A cysteine in a surface loop sits at one edge of the binding site on the target, a PAS domain-containing protein from a Deltaproteobacteria bacterium. Beside it runs a largely nonpolar stretch of strand and helix, with several glutamates toward the far end. The binder was a 69-residue helical minibinder. All structures and outcomes described here were computed, and none rests on measurement.

Target sequence: MKVSQRWELEGTEREVLEQICAGITLVDLDGRLRYYNREAARILDRKPEYIGRDVAACHAKQESVERIRGMIRAFEQGRKEPFHWEIERFGRRLLISFSPLAVEGRLVGCIHMAVVKPS

Starting binder sequence: MTEKELRKAFELAALQRVAEQQVVLYSQAGDPVLLAEAKAFLKAVKRKVKRFERYRRRQERRRRRRGGS

Predicted structure:
């Protein structure tokens, strides 16, 4: 099975990801958006037409293609630690992490995660 | 490893990473109710991962017995 075919989530784990109170976006090593959950749609304005597109180009809030590519490159070079930052969107502060995803010891993608910081 | 097992491994790896980062972010956010829920969720996910790893080891033994016979 090719790595790109693994992005088709099907099981109960998909159902859990869909309902979690955190915005979850799965990104492949080419920087393309492959999955987003309900909370990501709500707080990051992710849309169905973004699937397969470059995640940086789909993000209205000023994340550059170069930043995302740089973070992926760092993971490919062996960095294990997530990146963290904070943004503001529609009057909400969001805490963001961008972390490596490895399966069977092989880096296959990244996880962009967002939570709303309480006021 | 079969295609089905590999997909499950992928989904569980994603879920575990999410659960880990949820604990980190809710700790930074200072939300004790959501942090407690995130910690409980991470424990549940780790149990799922352990069960899947046991299942995989059993399936690998079965494949070796058939392949070695």
């Amino acid at each position: 099975m090719k790595v790109s075919q693994r992005w088709e989530l099907e099981g109960t784990e998909r159902e859990v990801l869909e309902q979690i109170c955190a915005g979850i976006t799965l990104v492949d090593l080419d920087g393309r958006l492959r999955y987003y959950n309900r909370e990501a749609a709500r707080i990051l304005d992710r849309k169905p037409e973004y699937i397969g597109r470059d995640v940086a180009a789909c993000h209205a809030k000023q994340e550059s293609v170069e930043r995302i590519r740089g973070m992926i490159r760092a993971f490919e070079q062996g960095r294990k630690e997530p990146f963290h930052w904070e943004i503001e969107r529609f009057g909400r502060r969001l805490l963001i992490s961008f972390s490596p995803l490895a399966v069977e010891g092989r880096l296959v993608g990244c996880i962009h995660m967002a939570v709303v910081k309480p006021s | 490893m079969t295609e089905k097992e590999l997909r499950k491994a992928f989904e569980l790896a994603a879920l575990q990473r999410v659960a880990e980062q949820q604990v980190v972010l809710y700790s930074q956010a200072g939300d004790p109710v959501l942090l407690a829920e995130a910690k409980a969720f991470l424990k549940a996910v780790k149990r799922k991962v352990k069960r899947f790893e046991r299942y995989r080891r059993r399936q690998e033994r079965r494949r070796r017995r058939r392949g070695g016979s």

Each candidate carried several swaps in the binder and was compared with the working design, initially the starting sequence. The binder's first helix made most of the contacts.

The candidate with A9S, E11A and V24A showed a loss of predicted affinity. Binder Glu11 had lain against target Leu9 and Glu13 and hydrogen-bonded to the backbone of Glu10 and Gly11; alanine kept only the Glu13 contact. Binder Ala24 no longer reached target His84. These losses may have outweighed the relief of repulsion between binder Glu11 and target Glu13.

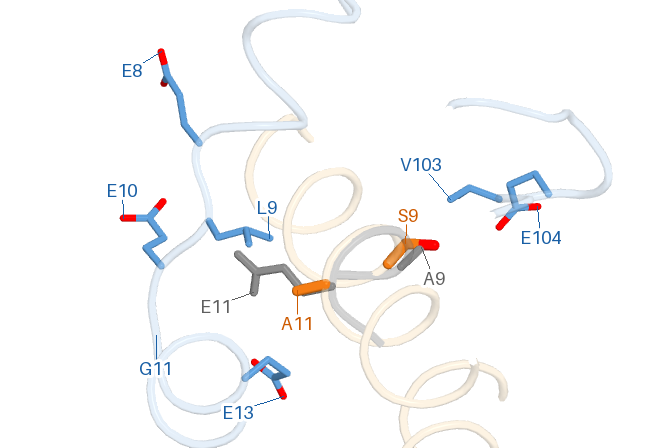
E11A and A9S near target Leu9, Glu10, Glu13 and Val103, with old side chains gray, new ones orange and target residues blue. Dashes in these pictures mark polar contacts in a single prediction; some don't hold up in repeat predictions, and the text doesn't count them.

When A9M, F10S and R17Y were applied, predicted binding went down sharply. No reliable placement of the binder emerged, so the new contacts were unknown. Binder Phe10 had nestled among target Arg6, Trp7, Leu9, Leu101, Val103 and Val108, and a small, polar serine would plausibly leave that pocket unfilled.

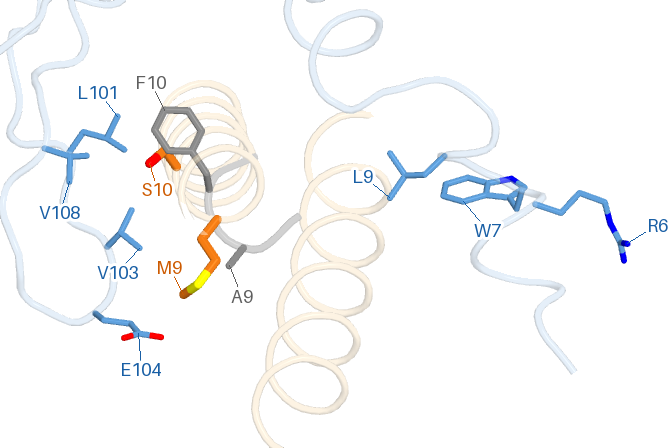
F10S and A9M with target Arg6, Trp7, Leu101, Val103 and Val108.

After L6R, A13V and A29V, predicted affinity held. The binder's new valines reached target Val103 and Pro118, respectively, while its Arg6 gave up leucine's contact with target Met1. These peripheral gains and losses seemed to matter little, and the starting sequence stayed in place.

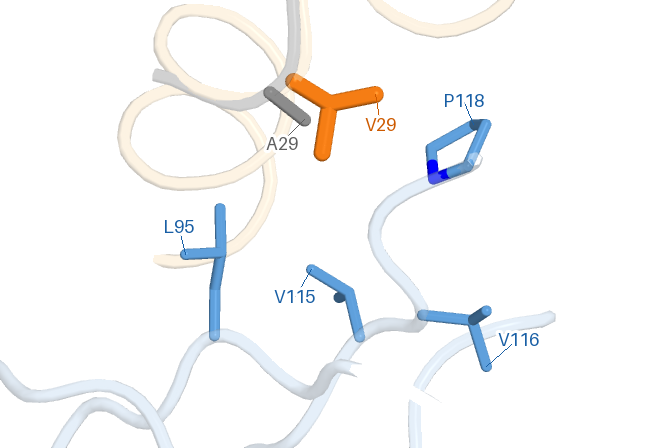
A29V with target Leu95, Val115 and Pro118.

Combining A14I, V24I and Y26F gave a gain in predicted affinity. Binder Ala14 had rested on target Leu101 alone, whereas isoleucine also reached Leu17 and Leu26, probably filling spare nonpolar space. Binder Phe26 traded tyrosine's hydrogen bond to the target Cys21 backbone for packing against that residue, and kept Val115. Binder Ile24 only brushed target His84. All three swaps entered the working design, their separate contributions unresolved.

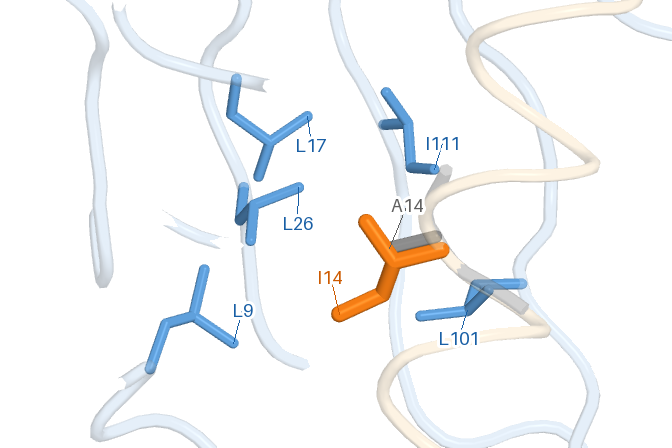
A14I with target Leu17, Leu26, Leu101 and Ile111.

With E3V, R7Y and V18M, predicted binding fell steeply. Binder Val18 had fitted among target Leu17, Ile24, Ile111 and Met113; the longer methionine picked up Ile20 but lost Ile111, suggesting a poorer fit. Binder Tyr7 also forfeited arginine's hydrogen bond to the target Glu8 backbone, and binder Val3 left target Met1.

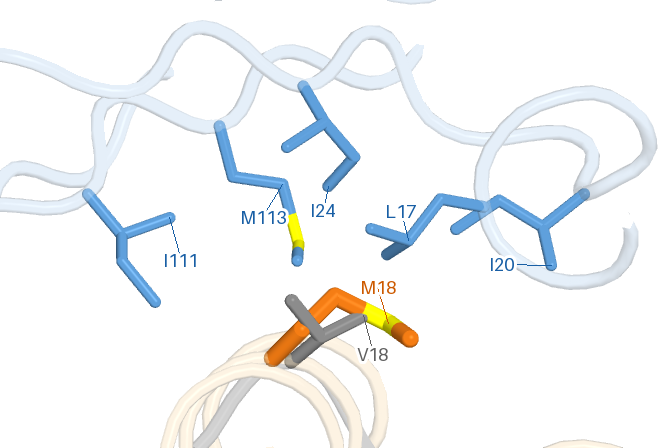
V18M with target Leu17, Ile20, Ile24, Ile111 and Met113.

As a result of A13W, A29V and F41I, predicted affinity decreased. Binder Trp13 and Val29 met target Val103 and Pro118, but Ile41, on the binder's second helix, lost phenylalanine's contact with target Val16. Since A29V had appeared earlier without a net penalty, the bulky tryptophan or the missing ring seemed the likelier cause.

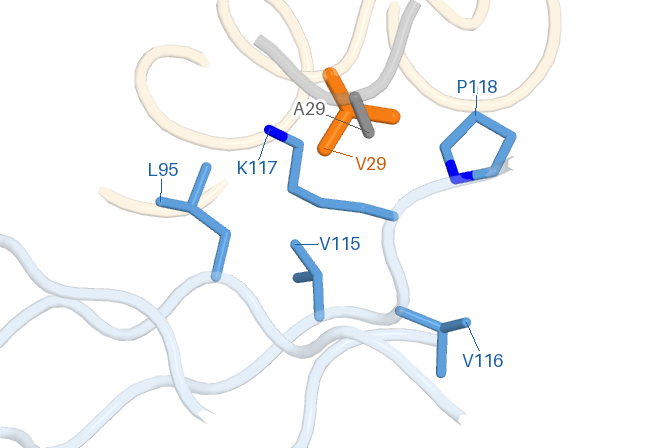
A29V with target Val115, Lys117 and Pro118.

The candidate bearing K8A, E11I and L25K suffered a large loss of predicted affinity and could not be positioned with confidence. Binder Leu25 had covered target Leu95, Ser97, Met113 and Val115, a mostly nonpolar surface where burying a lysine charge would probably be costly. K8A also removed a salt bridge to target Glu13.

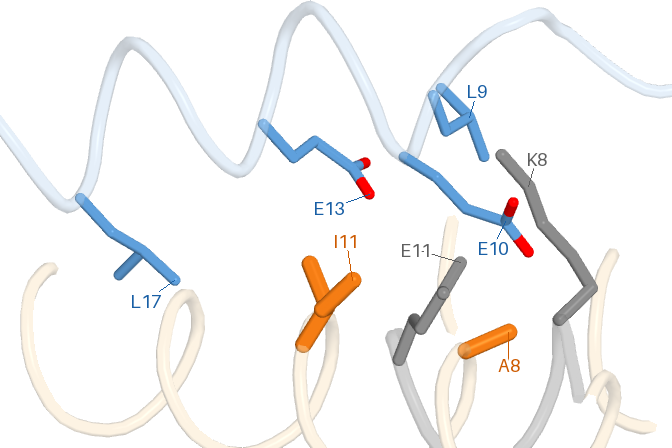
E11I and K8A with target Leu9, Glu10, Glu13 and Leu17.

When E3I, L6A and R17Y were introduced, predicted binding stayed flat. Binder Arg17 had touched target Ser99 and Ile111 and hydrogen-bonded to the Pro100 backbone. Tyrosine lay along Pro100, Leu101 and Ile111 and bonded to the Ala102 backbone instead, apparently an even exchange. This tolerance pointed to F10S or A9M as the source of the earlier drop involving R17Y.

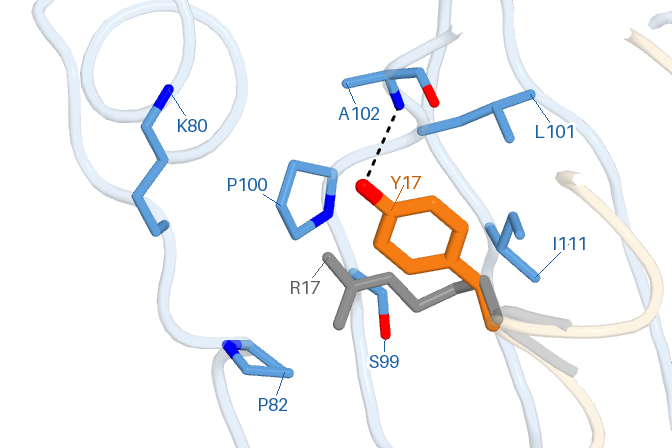
R17Y with target Ser99, Pro100, Leu101, Ala102 and Ile111.

Following L6K, F10L and E11F, predicted affinity was essentially unchanged. Binder Phe11 spread over target Leu9, Glu13 and Val16 and removed the like-charge pairing with Glu13. Binder Leu10, however, only skimmed the pocket that phenylalanine had occupied, and binder Lys8 lost its salt bridge. Gains and losses may have cancelled.

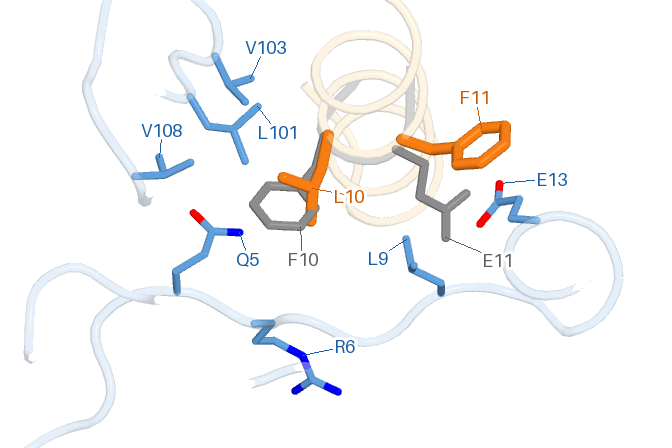
F10L and E11F with target Arg6, Leu9, Glu13, Leu101 and Val103.

The combination of E11F, R17V and Q28A produced a gain in predicted affinity. Binder Phe11 lay across target Glu13, Val16 and Leu17, replacing an ill-matched negative charge with a broad nonpolar face. The salt bridge to target Glu13 passed from binder Lys8 to Arg7. Binder Val17 kept only target Ile111, which binder Ile14 now reached too, while Ala28 remained marginal. Better nonpolar packing was a plausible explanation, although no single swap could be credited. All three were carried into the working design.

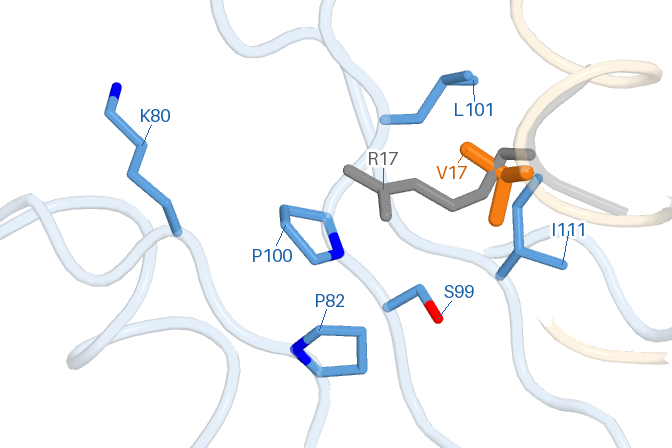
R17V with target Ser99, Pro100 and Ile111.

Once E3I, L25I and R56N were applied, predicted binding went down. Binder Ile25 kept target Leu95, Met113 and Val115 but lost Ser97, so branching near the backbone may have suited this surface less well. Binder Asn56 lost arginine's salt bridge to target Glu104, and Ile3 made no lasting contact.

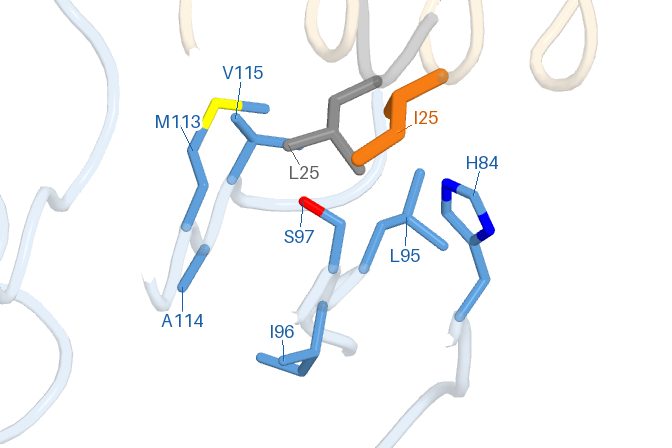
L25I with target Leu95, Ser97, Met113 and Val115.

With R7K, F10Y and A29V, predicted affinity held. Binder Lys7 only grazed the target glutamates that arginine had engaged. Binder Tyr10 stayed against target Val103 and Val108, lost Trp7 and Leu101, and gained Met1 and a hydrogen bond to Arg6, perhaps in compensation. Binder Val29 touched target Lys117.

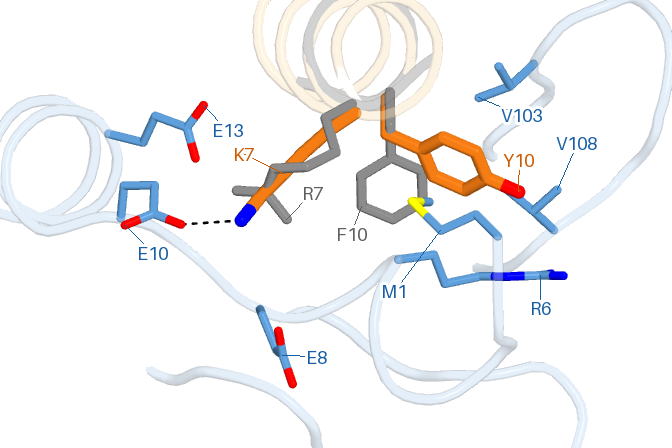
F10Y and R7K with target Arg6, Glu10, Glu13, Val103 and Val108.

The candidate with L6R, Q16L and Q21E matched the working design in predicted affinity. Binder Glu21 preserved glutamine's packing against target Pro82 and Met113 and its hydrogen bond to His84, adding one to Ser97. This polar spot appeared to accept either side chain. Binder Arg6 and Leu16 stayed clear of the target.

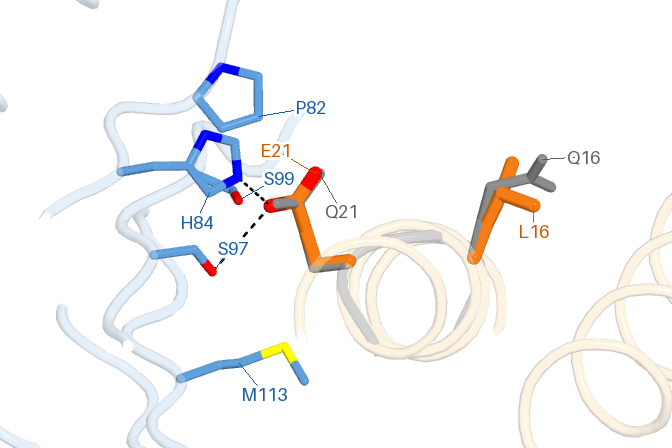
Q21E and Q16L with target Pro82, His84, Ser97 and Met113.

When V18H, F26I and A28M were made, predicted binding dropped markedly. The larger, more polar binder His18 lost target Ile24 and Ile111. Binder Ile26 lost the ring's contacts with target Cys21, Ala22 and Val115, and Met28 offered little in return. Farther along the helix, binder Arg7 lost its salt bridges, suggesting that the disturbance had spread.

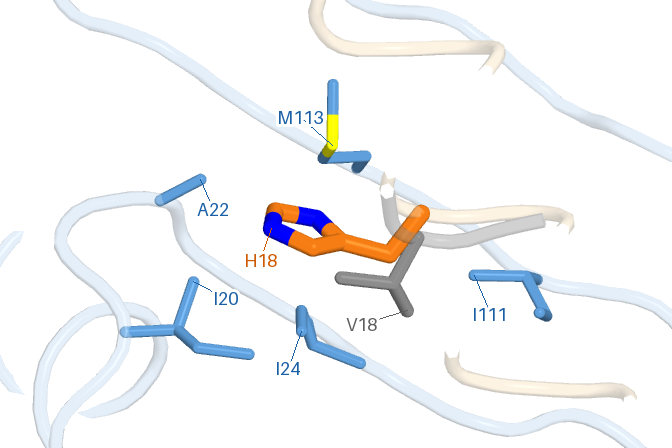
V18H with target Ile20, Ile24, Ile111 and Met113.

As a result of E3D, L15I and V18F, predicted affinity decreased. Binder Phe18 touched target Ile20, Ala22 and Met113 instead of reaching Ile24 and Ile111, and the binder shifted, parting its Ile14 from target Leu101. Binder Asp3 and Ile15 made little contact. Every larger residue tried at binder position 18 had lost target Ile111, consistent with a recess sized for valine.

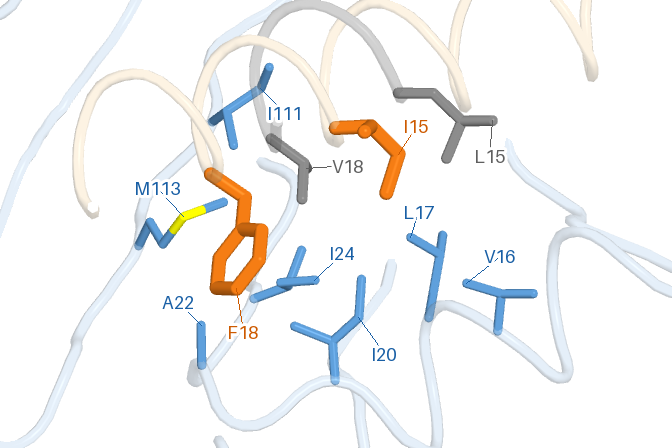
V18F and L15I with target Leu17, Ile20, Ala22, Ile24 and Ile111.

Combining L6Q, L15F and R56K left predicted affinity at parity. Binder Phe15 settled against target Glu13, Val16 and Leu17, where leucine had made only slight contact, and binder Lys56 kept the salt bridge to target Glu104. The added packing may have been offset, as binder Arg7 lost its salt bridges and binder Phe10 left target Leu101.

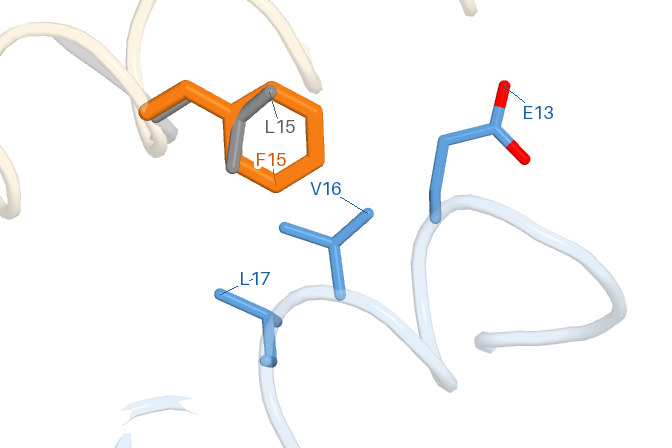
L15F with target Glu13, Val16 and Leu17.

When L6K, R7Q and R56I were applied, predicted binding stayed level. Binder Gln7 retained the hydrogen bond to the target Glu8 backbone and formed another with Glu13, but the salt bridges from binder positions 7 and 56 were gone. Those charge pairs therefore seemed dispensable, which made L25I the likelier cause of the earlier decline involving R56N.

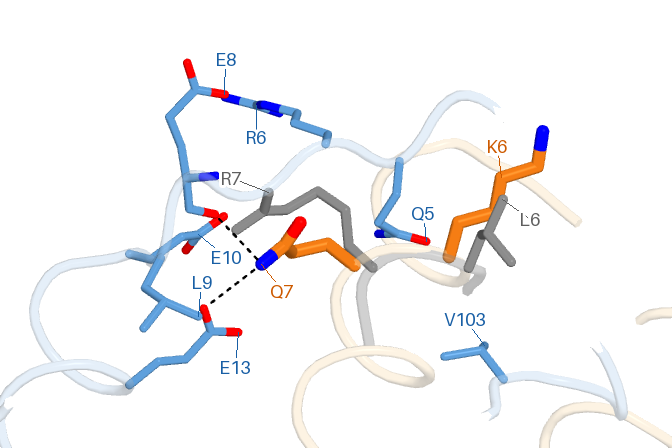
R7Q and L6K with target Glu8, Glu10 and Glu13.

After L6K, F10L and Q16L, predicted affinity held. Binder Leu10 kept only target Val103 from phenylalanine's pocket, and binder Lys6 and Leu16 formed no persistent contacts. The contacts did not explain why so much lost packing cost so little.

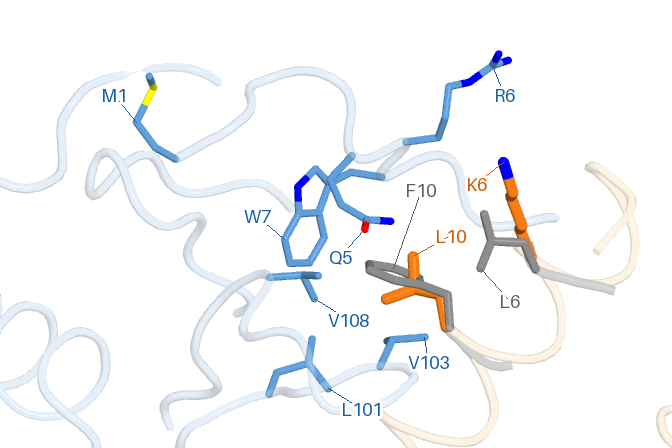
F10L and L6K with target Arg6, Trp7, Leu101, Val103 and Val108.

The best design overall carried E11F, A14I, R17V, V24I, Y26F and Q28A. It was predicted to bind better than the starting sequence, with a confidently modelled interface.

Final binder sequence: MTEKELRKAFFLAILQVVAEQQVILFSAAGDPVLLAEAKAFLKAVKRKVKRFERYRRRQERRRRRRGGS

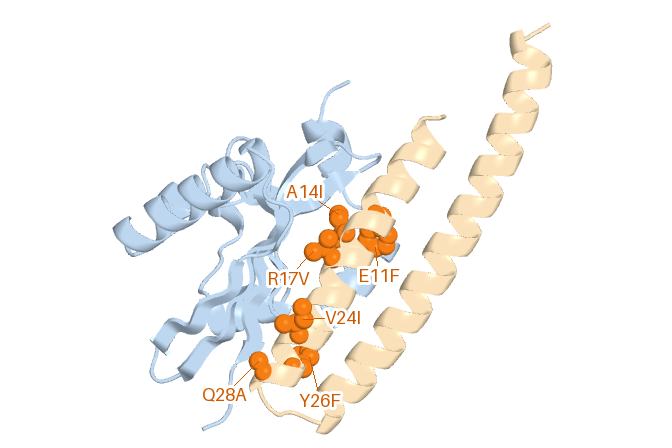
The final complex, with the target pale blue, the binder pale orange and side chains that differ from the start as orange spheres.

For this target, the predictions favored a helix presenting a continuous, closely fitted nonpolar face. At its center were binder Ile14 against target Leu26, Leu101 and Ile111, and a compact Val18 against target Ile20, Ile24, Ile111 and Met113. Binder Leu25 covered the strands around target Leu95 and Val115. Aromatic rings suited binder position 11, over target Val16 and Leu17, and position 26, beside target Cys21. Binder position 10 accepted phenylalanine, tyrosine or leucine, position 17 valine, arginine or tyrosine, and position 21 glutamine or glutamate bonded to target His84.

Because swaps were always made together, these preferences remained inferences. The predictions argued against enlarging binder Val18, placing a charge or isoleucine at position 25, introducing serine at position 10, or removing the rings at positions 26 and 41. Changes at binder position 6 and to the salt bridges at the rim offered little predicted benefit.